Edits to a minibinder for a bacterial extracellular solute-binding protein

The target is a family 7 bacterial extracellular solute-binding protein from Enterobacteriaceae.

Target sequence: MDSTKDKGFFALSAYVAGTRSFYAKKPITKPEDLKGLKIRVQPSPTTIKMIELMGGSPTPISFGEVYTAMQQGVVDGAENNVPSWVQTRHIEIAKVFSEDEHASIPDFLVISIKTWNKLTPEQQQILETAAKKSEAYQQKLWEKIDADTRAQAKAMGGKL

Starting minibinder, 63 residues: MSSPKEEVLEDAEEFLKEVEKNAGKEAYSEIESILKELLGSGLSSEIISLFIALLRYAIETIR

Every structure here, and every gain, loss or lack of change, is a computational estimate rather than a measurement.

Round 1 applies A23H/I34Y/T61V to the starting binder, and is predicted to make it bind the target far worse. Beforehand, the binder's A23 grazes target Y137 and L141, and its I34 rests on target A130, K133 and S134. Its T61 lies against target P83, W142 and I145 and hydrogen bonds to S84 and Q87. The variant has no reliable pose, so the contacts cannot say which edit is responsible. The starting sequence remains the working design.

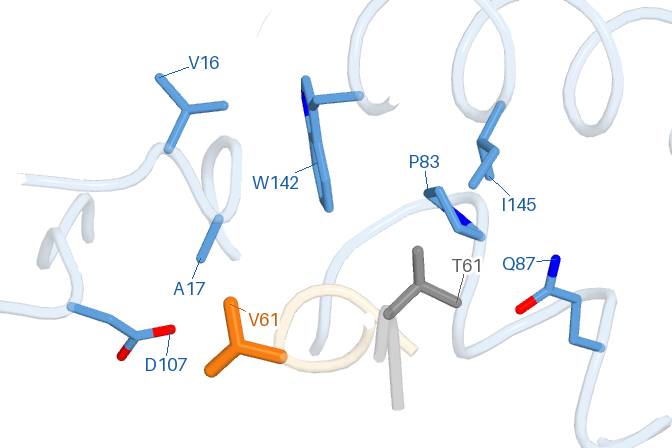
T61V near target P83, Q87, W142 and I145, with the variant laid onto the earlier pose, the old side chain in gray, the new one in orange and target residues in blue. These views use one predicted model apiece and draw its polar contacts as dashes; only those that persist from model to model count as bonds in the text.

Round 2 tries A27S/L54H/T61V, which the calculations indicate strongly favors complex formation. In the binder's second helix, S27 touches target Y137 as alanine did. In the third, H54 keeps leucine's contact with target L109, reaches Y15 and hydrogen bonds to the backbone of F108, something a leucine side chain cannot do. In the end loop, V61 gives up target Q87 and I145 but keeps P83, W142 and the backbone bond to S84. Binder V19 also meets target Y137. No single edit can take the credit, and all three enter the working design.

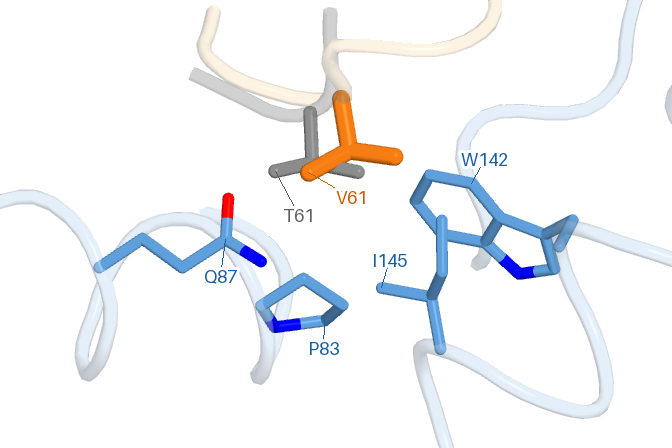
T61V beside target P83, Q87, W142 and I145.

Round 3 is A23V/L38Y/R63Y, and I read the prediction as a large loss for binding. Binder L38 had rested on target L127 and A130, while the terminal R63 formed a salt bridge with target D107. Tyrosine adds bulk at the first site and removes the positive charge at the second, and valine enlarges the lightly engaged position 23. With no trustworthy pose, these remain only possible causes, and the edits are dropped.

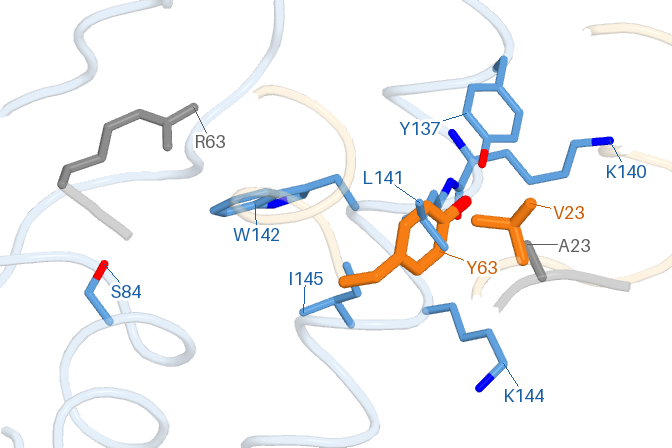
R63Y and A23V laid onto the earlier pose, near target S84, Y137, L141 and W142.

With E26Q/S27I/L43T in round 4, predicted binding weakens sharply. Binder E26 had no steady contact, S27 touched target Y137, and L43, in the loop between the second and third helices, nestled against target L119, Q123 and L127. The edits put a bulkier group beside the tyrosine and a polar one beside the leucines. The model cannot place this variant with confidence, and it is set aside.

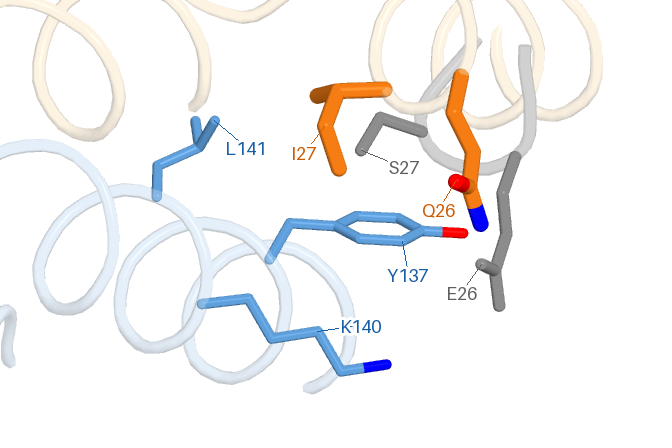
S27I and E26Q near target Y137, K140 and L141.

Round 5 tests I34Y alone, and the computed outcome for target engagement is a large loss. Binder I34 sits on target A130 and K133, and tyrosine touches both plus S134, so the contacts do not explain the drop. Perhaps a long aromatic ring fits poorly between two closely packed helices. This edit could account for round 1 by itself, and isoleucine stays.

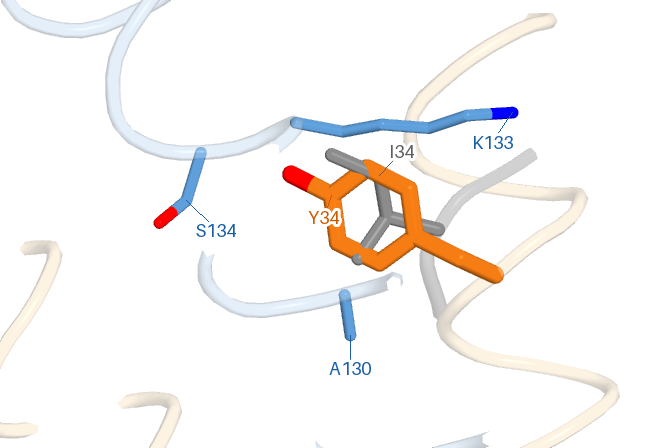
I34Y against target A130, K133 and S134.

Round 6 makes I59T, which is predicted to make the binder bind better. At the end of the binder's third helix, threonine touches target Y137 and L141 just as isoleucine did, while binder R63 gains contact with target A17. The contacts offer little explanation, although a smaller branched side chain may let the end of the helix settle more comfortably. T59 joins the working design.

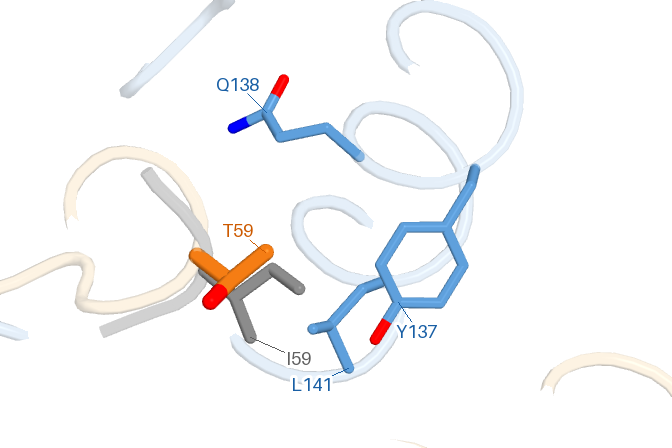
I59T beside target Y137, Q138 and L141.

Round 7 brings S41L/A58M/T59I, which the calculations indicate strongly disfavors the complex. Binder S41 had touched target I126 and made a backbone hydrogen bond to Q123. Binder A58 had lain against target Y15, with its backbone bonded to Q138. All three replacements are larger, and T59I undoes the previous gain. Crowding is plausible, but no dependable pose emerges to show it, and none of the edits is kept.

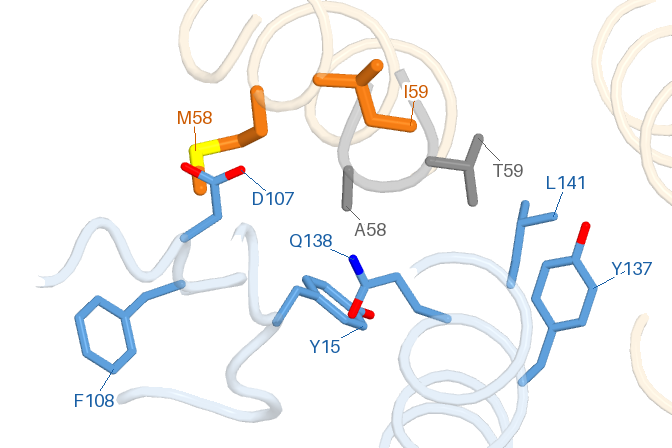
T59I and A58M laid onto the earlier pose, near target Y15, Y137, Q138 and L141.

Round 8 isolates L43T, and I take the prediction as a large loss for binding. Where the binder's leucine contacted target L119, Q123 and L127, threonine only brushes Q123. Elsewhere, binder F51 gains target S134, and binder V61 loses a backbone bond to target N81. A likely reading is that a hydroxyl group is unwelcome in this greasy corner, which may also have hurt round 4. Leucine is retained.

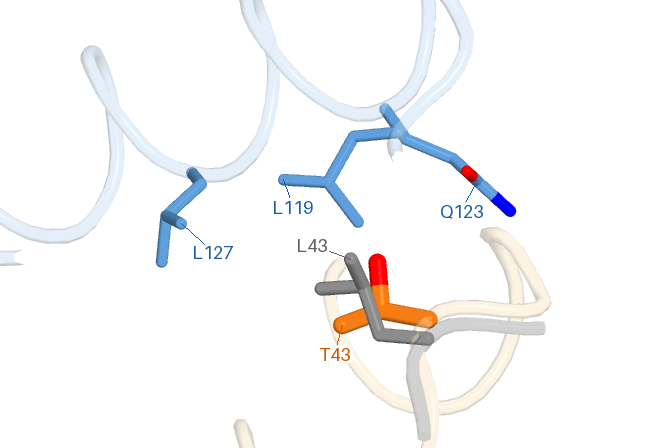
L43T near target L119, Q123 and L127.

With A23F/E30D/R63D in round 9, modelled binding weakens greatly. Binder F23 reaches target L141, K144 and I145. The shorter D30 touches target Y137 but loses glutamate's salt bridge to K140. Binder D63 trades the salt bridge with target D107 for pairings with R20 and R40, and hydrogen bonds to Q42 and N80. Meanwhile, the binder's V19, S41 and H54 each give up a contact. The new interactions look attractive, yet burying a charge is costly, and they may not repay what is lost. The working design is unchanged.

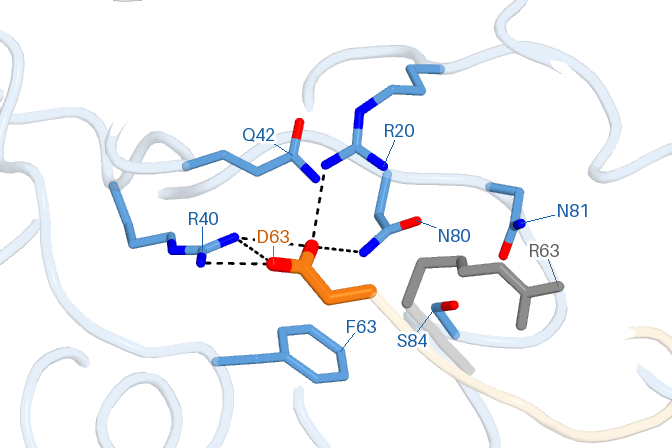
R63D among target R20, R40, Q42, F63 and N80.

Round 10 tests L43Y, and the predicted outcome for engagement is a large loss. No credible pose is found. The space that the binder's leucine occupies beside target L119, Q123 and L127 probably cannot accept a large ring with a polar tip. Leucine stays again.

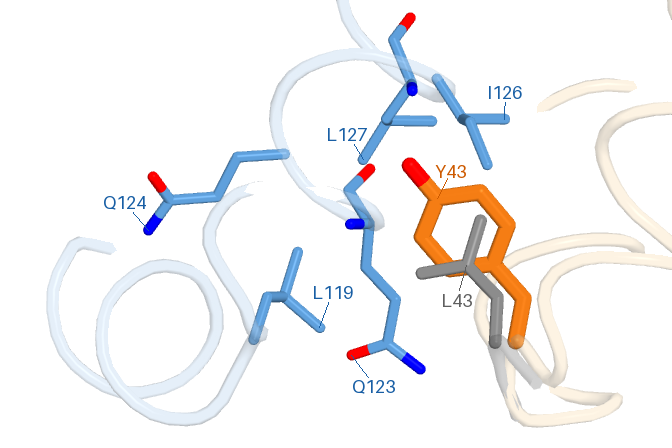
L43Y laid onto the earlier pose, near target L119, Q123, I126 and L127.

Round 11 tries A23H alone, which makes the binder bind better in the prediction. In the binder's first helix, alanine scarcely reached target Y137 and L141, whereas histidine rests on L141. Nearby, binder S27 now hydrogen bonds to target Y137 and binder E30 leans on that ring, although V19, S41 and H54 each lose a contact. Histidine seems to fill spare room at the edge of the interface. It is carried forward, a reminder that an edit from a losing combination such as round 1 can still be useful.

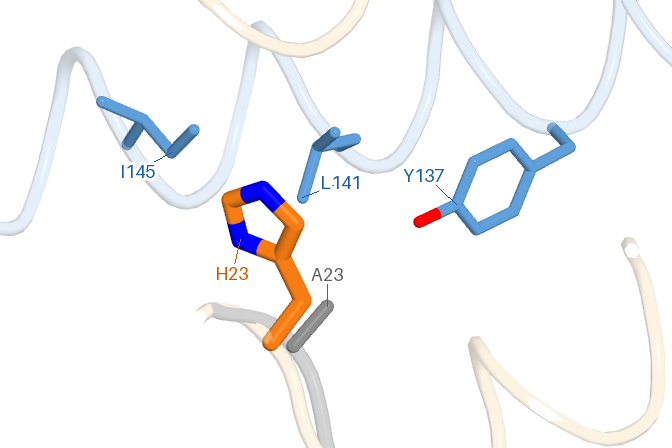
A23H near target Y137, L141 and I145, with the old binder laid onto the new pose.

Round 12 applies V19F/S41F/R63Q, which the calculations indicate strongly disfavors complex formation. Binder V19 had only skimmed target Y137, and S41 touched target I126. Binder R63 lay along target A17 and I105, with backbone bonds to Q42 and S84. The edits add large rings at lightly engaged sites and shorten and neutralize the terminal side chain. Without a reliable pose their effects cannot be separated, and all are discarded.

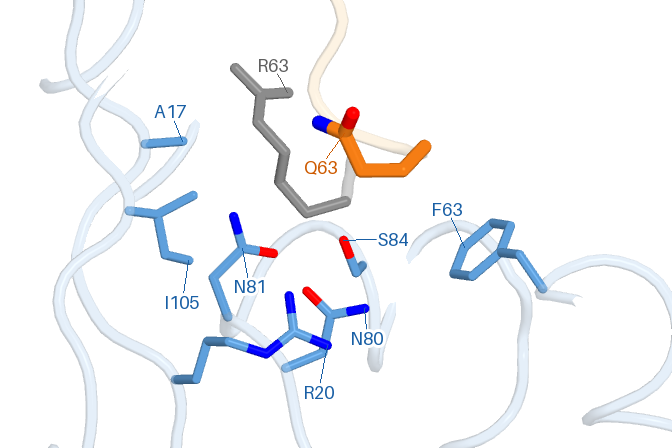
R63Q laid onto the earlier pose, near target A17, R20, S84 and I105.

Round 13 is S27K/E37W/G42N, which I read as a large predicted loss for binding. Binder K27 touches target Y137 and L141 but lacks serine's hydrogen bond to the tyrosine. Binder W37 spreads over target I126, T129 and A130, where glutamate hardly reached I126. Binder N42 keeps glycine's backbone bond to target Q123 and also rests against that residue. The lost hydrogen bond, reduced loop flexibility or binder F51's parting from target L127 might outweigh the added contact. The edits are not adopted.

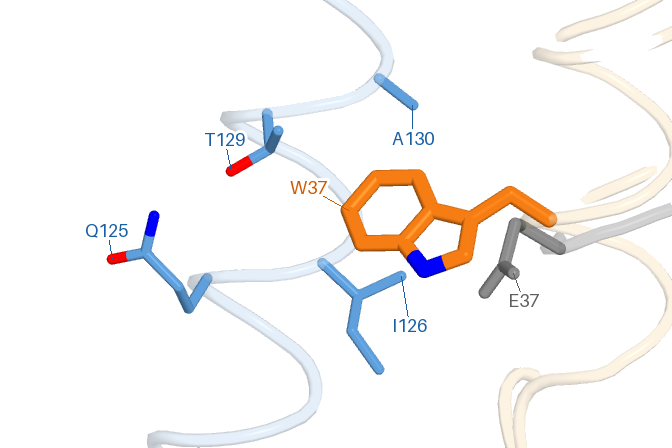
E37W near target Q125, I126, T129 and A130.

With S27T/I31V/F51L in round 14, predicted binding weakens steeply. Binder S27 and I31 had both touched target Y137, and F51 filled a patch formed by target L109, L127, A130, A131 and S134. Smaller side chains at 31 and 51 could leave gaps, but the pose is too uncertain to tell. The working design stands.

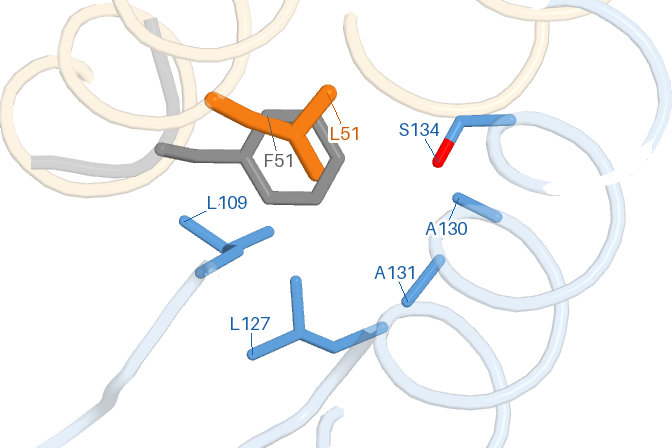
F51L among target L109, L127, A130, A131 and S134.

Round 15 tests A58V, and the computed outcome for engagement is a loss, though a more moderate one. The binder's valine keeps alanine's contacts with target Y15 and Q138 and adds D107. Its neighbors rearrange: binder H54 regains target Y15 and the F108 backbone, but L55 loses Y15 and Y57 loses D107. The branched side chain may wedge into a space sized for a methyl group, and valine also suits a helix less well. Alanine remains.

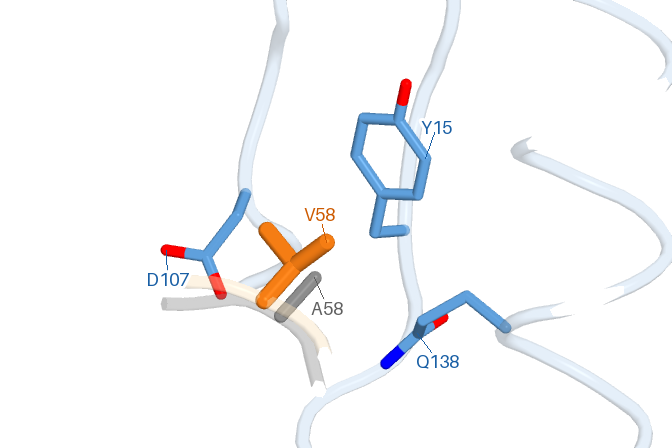
A58V beside target Y15, D107 and Q138.

Round 16 makes F51N, which is predicted to make the binder bind far worse. Asparagine only grazes target L109 and L127, leaving the rest of phenylalanine's patch uncovered. Further along, binder L55, A58 and V61 lose contacts, while binder E37 gains a salt bridge to target K133. A small polar amide is probably a poor substitute for a ring on this largely nonpolar surface, so F51 is kept.

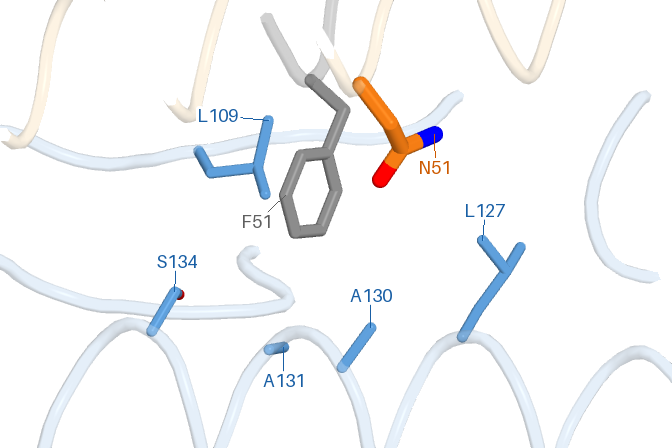
F51N among target L109, L127, A130, A131 and S134.

Round 17 combines I31F/I34V/A58G, and the calculations indicate that it strongly disfavors the complex. The pose shifts. Binder F31 spreads from target Y137 onto S134 and L141, V34 exchanges target S134 for Y137, and binder S27 loses Y137 altogether. Binder G58 leaves target Y15 and Q138 and only brushes D107. The larger ring may displace the helix while glycine removes an anchor, but neither is tested alone. The edits are dropped.

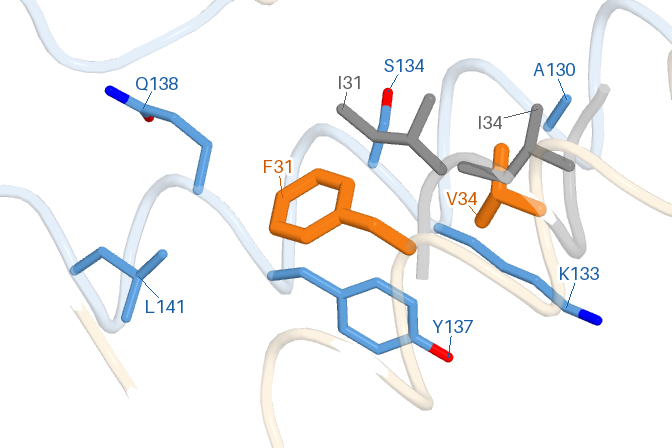
I34V and I31F near target A130, K133, S134, Y137 and L141.

Round 18 tries L43V, and I read the prediction as a non-event for binding. The binder's valine touches only target Q123, giving up L119 and L127, and binder F51 also loses L127. Those contacts therefore seem dispensable. Valine is nearly the same shape as threonine, so the contrast with round 8 suggests that staying nonpolar matters more here than reach. With no gain, leucine stays.

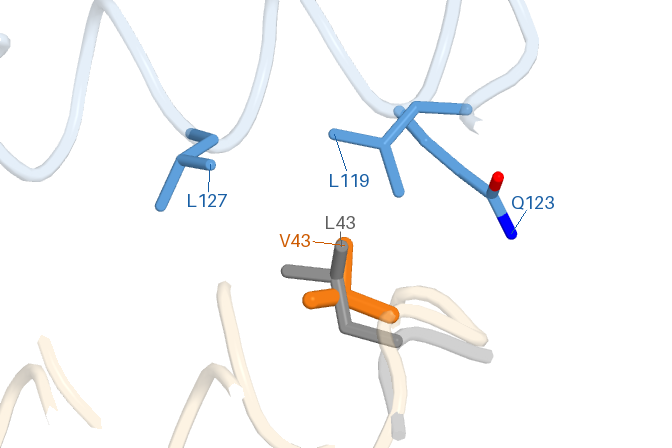
L43V near target L119, Q123 and L127.

The best design is the working design from round 11. It carries A23H/A27S/L54H/I59T/T61V, has a confidently modelled interface and is predicted to bind far better than the start.

Final sequence: MSSPKEEVLEDAEEFLKEVEKNHGKESYSEIESILKELLGSGLSSEIISLFIAHLRYATEVIR

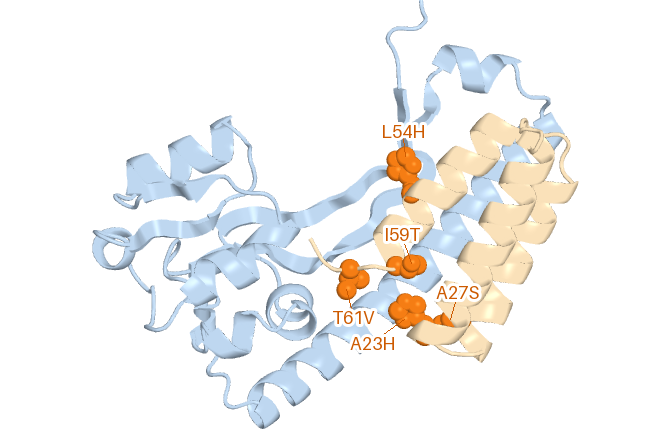
The whole final complex, with the target in pale blue, the binder in pale orange and the side chains that differ from the start as orange spheres.

The predictions favor a closely fitted, mostly nonpolar core. Binder F51 supplies a large hydrophobic ring over target L109, L127, A130, A131 and S134, and I34 an aliphatic side chain against target A130, K133 and S134. Position 43 prefers leucine or valine near target Q123, and position 58 does best with alanine against target Y15 and Q138.

Around target Y137 and L141, the predictions favor modestly sized polar residues, with H23 and T59 each supported by a single edit. Binder S27 hydrogen bonds to target Y137, I31 rests on it, and E30 pairs with target K140. S27, H54 and V61 are supported only as a group, and H54's hydrogen bond is absent from the final model, where it simply touches target L109. At the binder's end, V61 covers target P83, W142 and I145, and R63 lies along target A17 and I105. Every replacement of that arginine fares badly, though always alongside other edits.

The predictions argue against tyrosine at binder positions 34 and 43, small polar residues at 43 and 51, and extra bulk at 58. They favor side chains matched to the size and polarity of each site over those that merely touch more of the target.